# Substitutions in a nanobody against a bacterial anti-sigma factor antagonist

The nanobody covered a largely helical surface of its target, a bacterial anti-sigma factor antagonist, where leucine and isoleucine side chains lay among polar and charged residues. All structures and binding outcomes here were computational estimates, and none was measured.

Target sequence: MTYKITEEDNISTIFLDGEIDMDKTDEVKGVIFPVIDSGKNVALNLSNVQYMDSSGISVLIESHQKALEKGTKLVIKDVSKSVLKVIMMAKLEQILNLE

Starting nanobody sequence: QVQLVESGGGLVQAGGSLRLSCAASGRTFSFYAMGWYRQAPGKQRELVAAILRAGLPYYGDFVKGRFTISRGNAKNTVYLQMNSLSVEDTAVYYCAAVDKGDFLAFLLGGGGYAYWGQGTQVTVSS

Modelled complex:
């Protein structure tokens, strides 16, 4: 199973969905990292992500660091209130680029 | 065997500046993140700053723009520039390094499974 990816204006948008936990992190990295490694700017659309644990949040941080090392941008869009609460409690807006 | 060595602590007048340095040995790969914690007598250890391998910093709330963390050119070397110091900044400052799986715990709970230095004393006199 793979996540939907669209292309517009040199941005690859990856639509994540469901619950992103330890069982899903390898699959999620397998979709995100190759797009970053190709040198594209990435938007992660989280509108259909109902739940994310610390493993899922760690994937977001790792993806952001990977984009920085590649010289590209990564933005995280449409985060649910529940996922945003976790991000804000950890003060990860200092690290993550949220829209 | 990983060892972290801090330097640059000492006595400084209020309003003054200090620069702390930390270098790690015994590790050939870059740590996921490095950073600083501090502990004043009778208080809990608190996060000062962290920096990811890619150079992205993270600061504790009390820093309020007074401190800047940066990576050195040498692998696994970090600096903490501390400006506008006050007596409330008096503490032992500990360098720490953390791998990917421990980073969130490091930010939230005082280090978890981080590697720690011995600490360097910073004393701010009025």
């Amino acid at each position: 199973m793979t996540y939907k990816i669209t292309e517009e204006d040199n941005i690859s948008t990856i639509f994540l969905d469901g619950e992103i936990d330890m069982d899903k992190t390898d699959e999620v990295k397998g979709v995100i990292f190759p797009v970053i490694d190709s040198g594209k700017n990435v938007a992660l659309n989280l509108s259909n992500v109902q739940y994310m644990d610390s493993s899922g949040i760690s994937v977001l941080i790792e993806s952001h660091q990977k984009a920085l090392e590649k010289g590209t941008k990564l933005v995280i869009k449409d985060v649910s209130k529940s996922v945003l609460k976790v991000i804000m409690m950890a003060k990860l807006e200092q690290i993550l680029n949220l829209e | 065997q990983v060892q972290l060595v801090e330097s640059g602590g000492g006595l400084v007048q209020a309003g003054g500046s200090l620069r702390l340095s930390c270098a790690a040995s015994g590790r050939t790969f870059s740590f996921y993140a490095m950073g600083w914690y501090r502990q004043a007598p009778g208080k809990q250890r608190e996060l000062v700053a962290a920096i990811l391998r890619a150079g992205l910093p993270y600061y504790g709330d009390f820093v309020k723009g007074r401190f800047t963390i940066s990576r050195g050119n040498a692998k696994n070397t970090v600096y903490l520039q501390m400006n506008s110091l006050s007596v409330e900044d008096t503490a032992v400052y500990y360098c720490a390094a953390v791998d990917k799986g421990d980073f969130l715990a490091f930010l939230l709970g005082g280090g978890g499974y981080a590697y720690w230095g011995q600490g360097t004393q910073v004393t701010v006199s009025s």

Numbering is sequential along each chain and follows no antibody scheme. The starting binder used mainly its CDR2 and CDR3 loops. Each round altered the current lead, meaning the best design so far, and was compared with it.

## 1. Y58W

Binder Y58, in CDR2, hydrogen-bonded to the backbone of target A90 and lay against K91, Q94 and I95. Tryptophan left predicted affinity essentially unchanged and was not kept. It preserved these contacts and added a bond to the target K91 backbone, suggesting that either ring suited the site.

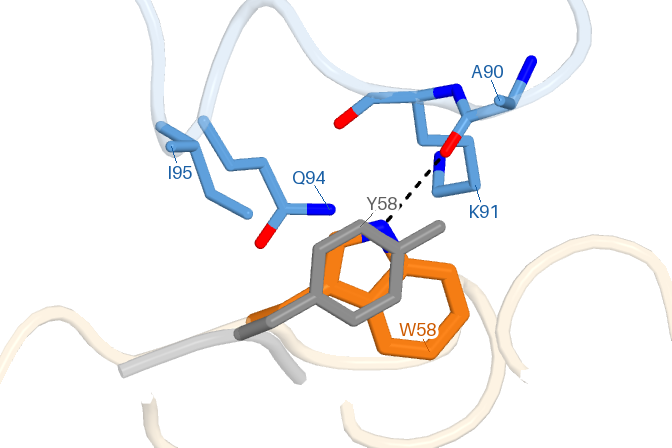
Y58W beside target A90, K91, Q94 and I95, with the old side chain gray, the new one orange and target residues blue. Each close-up shows one of several predicted models, with close polar atoms joined by dashes; only those that persist from model to model count as bonds in the text.

## 2. P57G

Binder P57, in CDR2, only grazed target Q94. Glycine was computed to be strongly unfavorable, and no reliable binding pose emerged. So slight a contact could hardly explain the loss; the rigid proline ring may instead have supported the loop's shape.

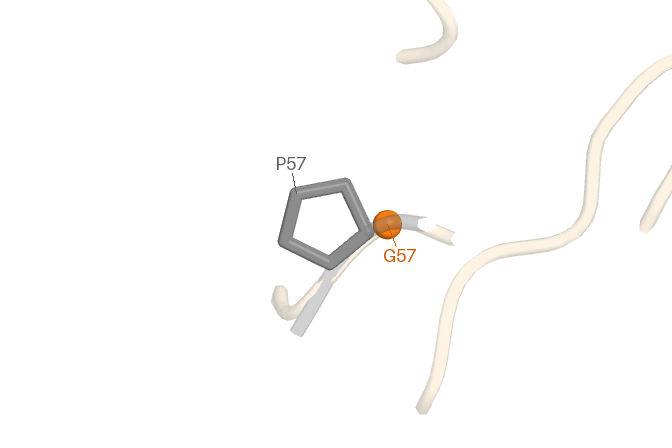
The P57G site, with no target residue near enough to be drawn.

## 3. Y59R

Binder Y59, in CDR2, hydrogen-bonded through its backbone to target Q94. Predicted affinity was lower with arginine. The backbone bond survived, so the contacts did not explain the decline.

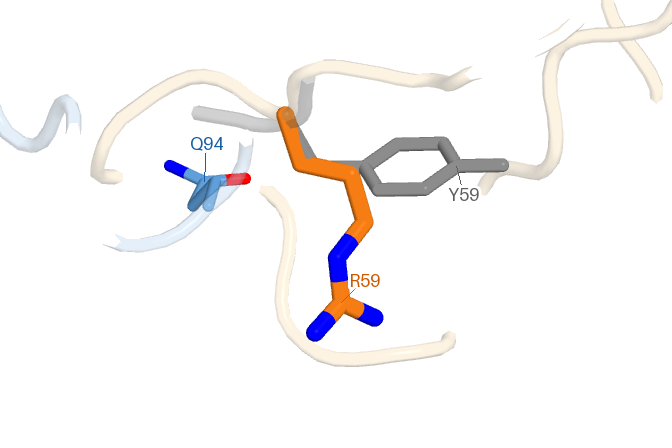
Y59R beside target Q94.

## 4. Y58F + F103H

Binder Y58 bonded to the target A90 backbone, while F103, in CDR3, rested on target I61 and I95. The pair was expected to reduce affinity sharply, and the complex could not be modelled with confidence. Losing the tyrosine hydroxyl, placing a polar histidine against two isoleucines, or both may have been responsible.

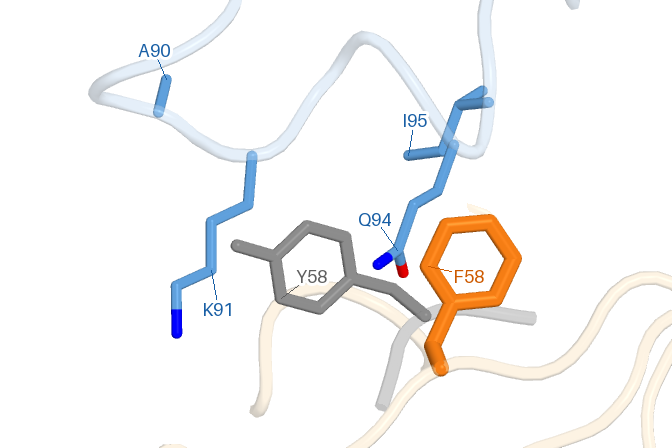
Y58F with target A90, K91, Q94 and I95.

## 5. Y58D + L108T

The binder's Y58 ring lay against target K91, Q94 and I95, and L108, in CDR3, touched target A90. This variant was far inferior by the score and had no dependable pose. Both substitutions shortened a side chain and made it more polar, plausibly removing useful packing surface.

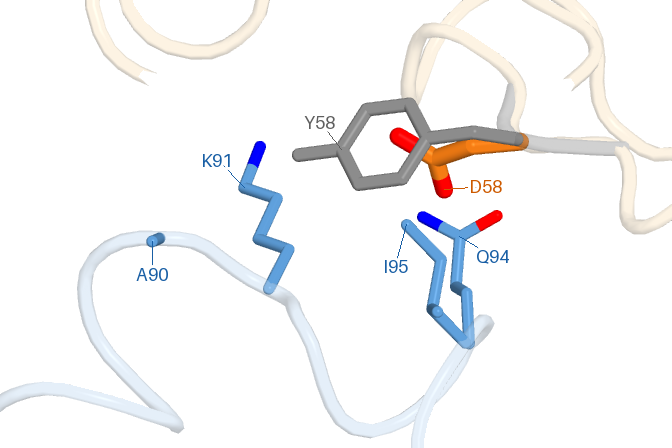
Y58D superposed on the earlier design's pose, near target A90, K91, Q94 and I95.

## 6. A54R + K100D + Y113A

Binder A54, in CDR2, nestled against target Q65, L68 and E69. In CDR3, K100 formed a salt bridge with target E62 but lay near target K29, and Y113 made no lasting contact.

The predicted effect was negative. Binder R54 paired with target E69 while R53 lost that salt bridge; R54 also left target L68 and approached the like-charged K66. Binder D100 bonded through its backbone to target S58 and sat near E62. Competition between the arginines was one possible cause.

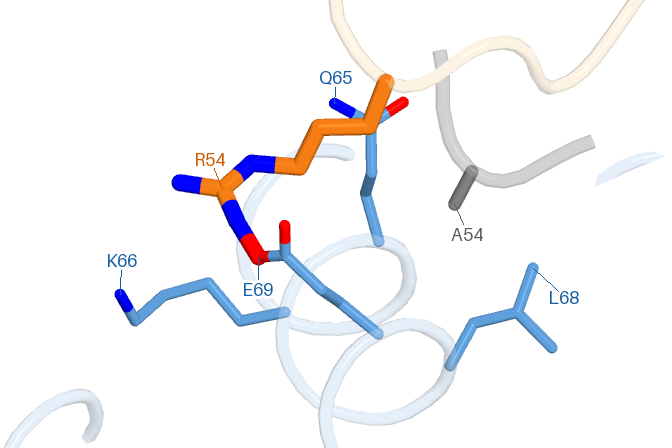
A54R among target Q65, K66, L68 and E69.

## 7. A54G + L107F

Binder A54 touched target Q65, L68 and E69, whereas L107, in CDR3, only brushed target L92 and I95. Predicted affinity was much lower, and the binder's placement became uncertain. Glycine may have loosened CDR2, or phenylalanine may have been too bulky.

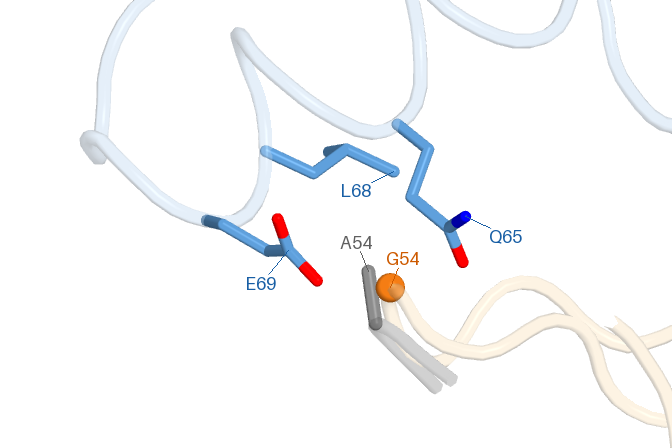
A54G overlaid on the earlier design's pose, with target Q65, L68 and E69.

## 8. K100D

Binder K100, close to both target E62 and K29, was now changed alone. Aspartate was expected to enhance affinity, and this variant replaced the starting design as the current lead.

D100 gave up the salt bridge and hydrogen-bonded to target Q65. Relief of repulsion from target K29, perhaps with help from the new bond, may have outweighed that loss. The result also suggested that the decline in round 6 involved the accompanying substitutions.

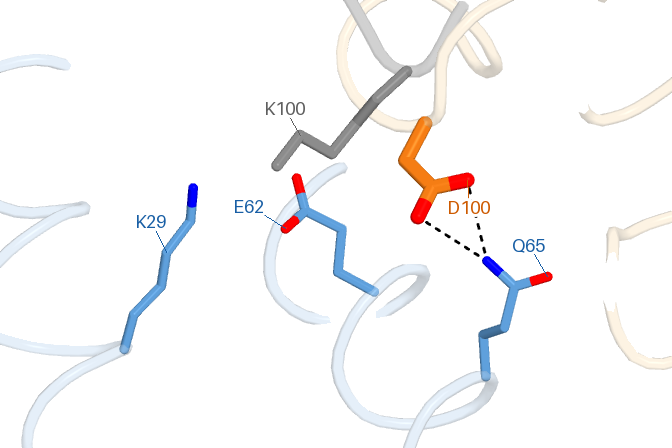
K100D with target K29, E62 and Q65.

## 9. R53S + Y59T

Binder R53, in CDR2, formed a salt bridge with target E69 and met Q65 through both packing and a backbone bond. Y59 bonded to target Q94. The combination was computed to be highly unfavorable and yielded no trustworthy pose. Serine could not supply arginine's reach or charge, although threonine may also have contributed.

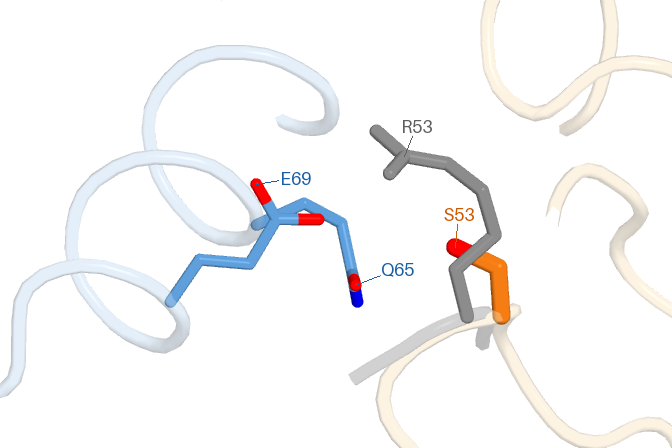
R53S beside target Q65 and E69.

## 10. R53K

Lysine preserved the positive charge of binder R53, which contacted target Q65 and E69. Predicted affinity was about the same, and the current lead stood. K53 kept the Q65 contacts without the E69 salt bridge, implying that this bridge was dispensable here.

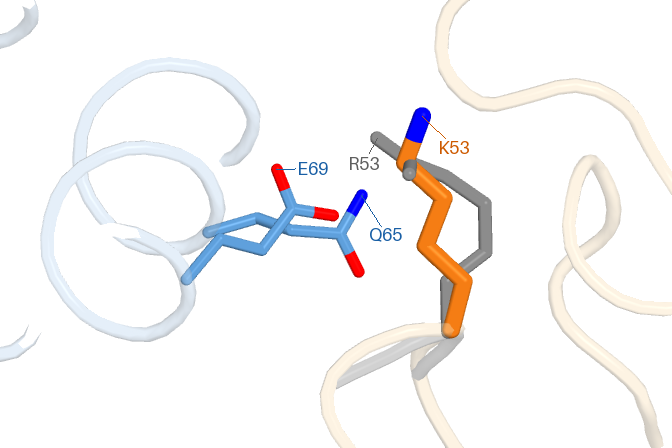
R53K beside target Q65 and E69.

## 11. Y58W + L107I

Binder Y58 bonded to target A90 and touched K91, Q94 and I95, while L107 skimmed target L92 and I95. The pair was superior by the score, and both joined K100D in the current lead.

W58 retained these partners except Q94, and I107 lightly touched target A90 and L92. Elsewhere, binder L52 gained target I95 and binder R53 gained a salt bridge to target E62, although binder L104 lost target I61. Because Y58W alone had been neutral in the starting design, the benefit probably came from I107 or from the combination.

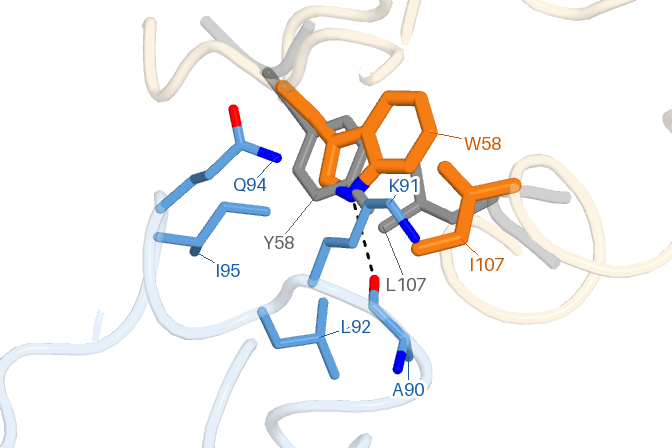
Y58W + L107I with target A90, K91, L92, Q94 and I95.

## 12. W58Y + D100G + Y113S

Binder W58 engaged target A90, K91 and I95; D100 bonded to target Q65 near the like-charged E62; Y113 had no stable partner. The predicted effect was neutral, and nothing was carried forward. Y58 kept the A90 bond, whereas G100 made no persistent contact. This hinted that removing lysine had mattered more in round 8 than introducing aspartate.

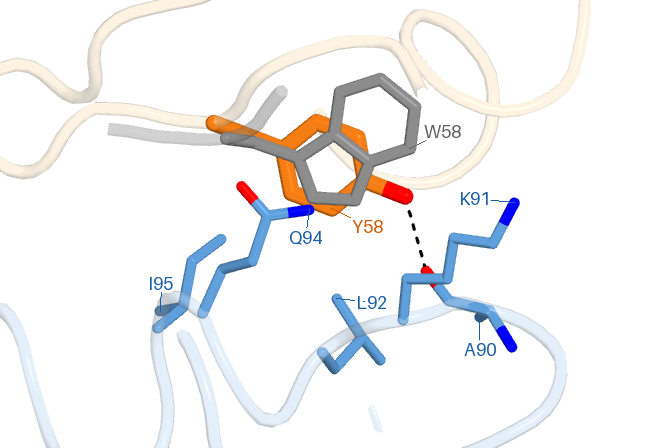
W58Y with target A90, K91, L92, Q94 and I95.

## 13. L52W + W58Y + D100L

Binder L52, in CDR2, sat against target I61, Q65 and I95, while W58 bonded to target A90 and D100 to target Q65. Predicted affinity fell steeply, with no reliable pose. Tyrosine had been tolerated at position 58, so crowding by W52 or the placement of L100 in polar surroundings seemed likelier causes.

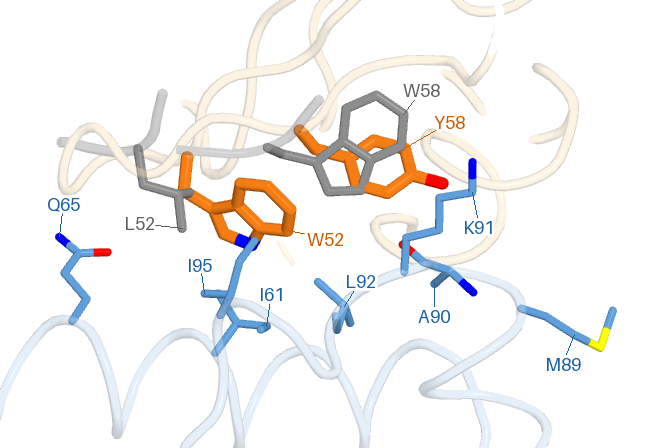
L52W + W58Y amid target residues including I61, Q65, A90, K91 and I95.

## 14. R53W + W58N + L104I

Binder R53 paired with target E62 and E69, W58 covered target K91 and I95, and L104, in CDR3, touched target S54, I57 and L92. The set was expected to reduce affinity greatly, and its binding geometry was unresolved. Loss of charge at 53, loss of the ring at 58 and altered branching at 104 could each have contributed.

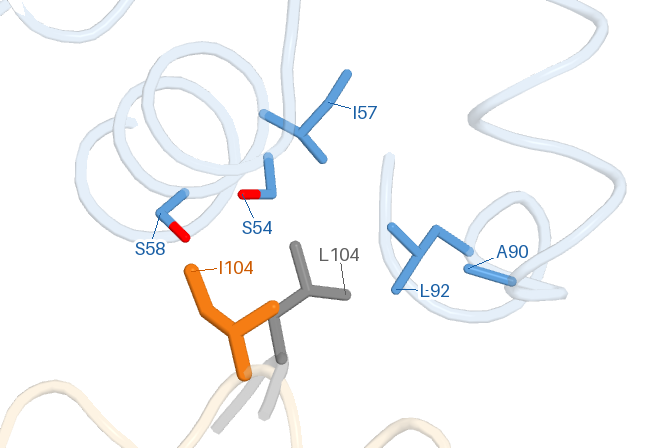
L104I placed on the earlier design's pose, near target S54, I57, S58, A90 and L92.

## 15. P57H + Y59S + I107W

Binder P57 grazed target Q94 and I95, Y59 bonded to target Q94, and I107 brushed target A90 and L92. The predicted effect was strongly negative. No convincing complex was obtained, possibly because CDR2 changed shape or tryptophan did not fit at position 107.

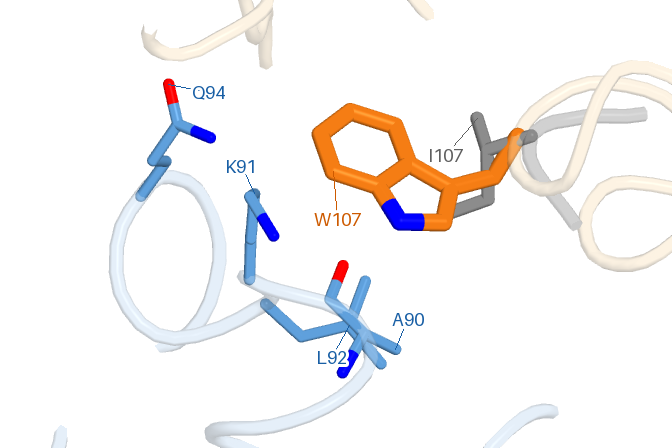
I107W superposed on the earlier design's pose, beside target A90, K91, L92 and Q94.

## 16. L52T + W58M + L104T

Three binder packing residues changed together: L52 against target I61, Q65 and I95; W58 against target K91 and I95; and L104 against target S54, I57 and L92. The variant was markedly inferior by the score.

T52 hydrogen-bonded to target Q65 but lost both isoleucines, M58 lost the bond to target A90, and T104 added bonds to target S58. The new polar contacts apparently failed to repay the losses, perhaps because polar groups must shed water to enter an interface.

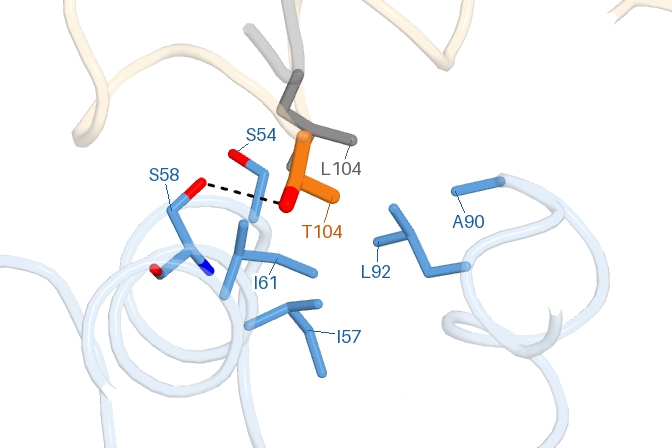
L104T among target S54, I57, S58, I61, A90 and L92.

## 17. L52T + P57Y

Binder L52 contacted target I61, Q65 and I95, while P57 lay just within reach of target Q94 and I95. The pair was computed to be very unfavorable and could not be placed confidently. Reduced nonpolar packing and loss of proline's constraint were both plausible explanations.

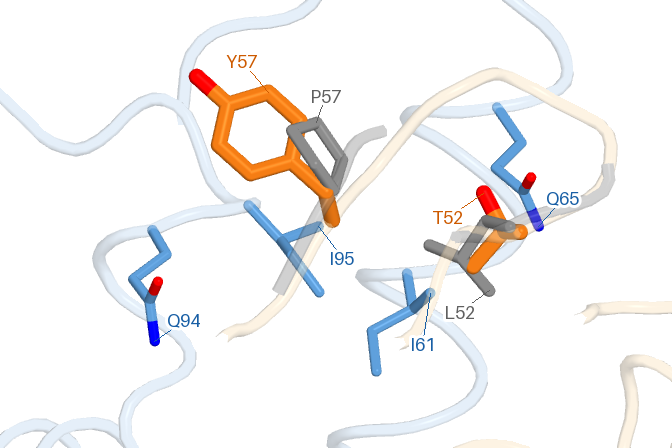
L52T + P57Y overlaid on the earlier design's pose, with target I61, Q65, Q94 and I95.

## 18. L56E

Binder L56, in CDR2, rested on target H64, L68 and I95. Glutamate gave lower predicted affinity. It hydrogen-bonded to H64 and still touched L68 but lost I95, suggesting that a carboxylate was poorly suited to this largely nonpolar patch.

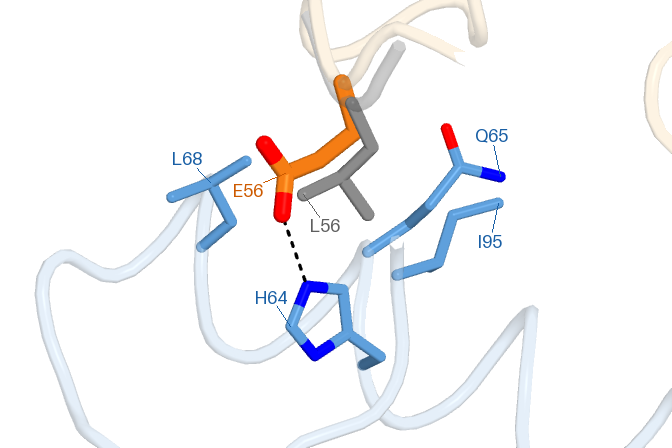
L56E with target H64, Q65, L68 and I95.

## 19. A33W + L56I + V98S

Binder L56 touched target H64, L68 and I95, whereas A33 in CDR1 and V98 in CDR3 had no consistent target contact. Predicted affinity was higher, and all three substitutions were kept.

I56 retained L68 and I95, while W33 and S98 still lacked steady partners. Binder Y32 now hydrogen-bonded to target Q65, and binder D102 to target S54. Binder D100 lost both its bond to Q65 and its proximity to target E62. The loops may have resettled, but no single substitution could be credited.

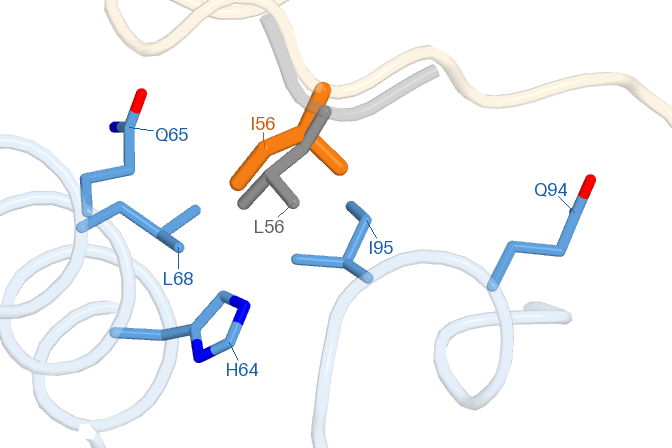
L56I with target H64, Q65, L68, Q94 and I95.

## The resulting design and the target's preferences

The best design overall was A33W + L56I + Y58W + V98S + K100D + L107I, whose predicted affinity was far higher than that of the start and whose interface was modelled with confidence.

Final nanobody sequence: QVQLVESGGGLVQAGGSLRLSCAASGRTFSFYWMGWYRQAPGKQRELVAAILRAGIPWYGDFVKGRFTISRGNAKNTVYLQMNSLSVEDTAVYYCAASDDGDFLAFILGGGGYAYWGQGTQVTVSS

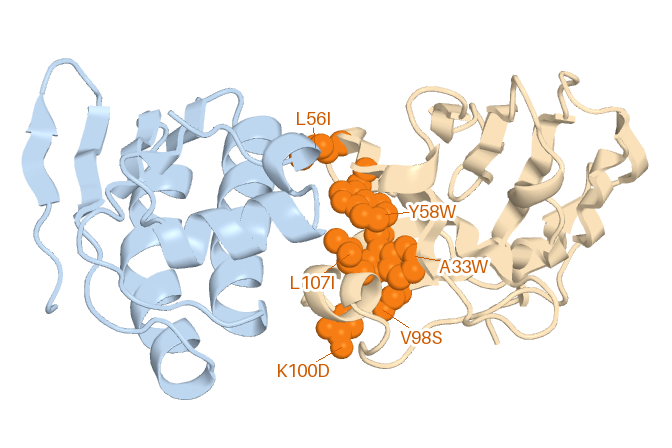
The final complex, with the target pale blue, the binder pale orange and side chains that differ from the start shown as orange spheres.

The predictions favored a nonpolar core, with binder L52, I56 and F103 around target I95, binder L104 against target I57, and binder I107 against target A90 and L92. Binder position 58 was best served by tyrosine or tryptophan, rings able to pack against target K91 and donate a hydrogen bond to the A90 backbone.

Around this core, the favored designs had a long cationic side chain at binder position 53, alanine at 54, proline at 57, tyrosine at 59 and aspartate rather than lysine at 100, where glycine also appeared tolerable. CDR2 backbone bonds to target Q65 and Q94, bonds from binder Y32 and D102, and a salt bridge from framework D61 to target K91 completed the modelled interface.

The predictions disfavored glutamate at binder position 56, glycine at 57 and arginine at 59. On the weaker evidence of combined substitutions, they also argued against bulky aromatics at 52 or 107 and against trading core packing residues for smaller polar ones, even when new hydrogen bonds formed.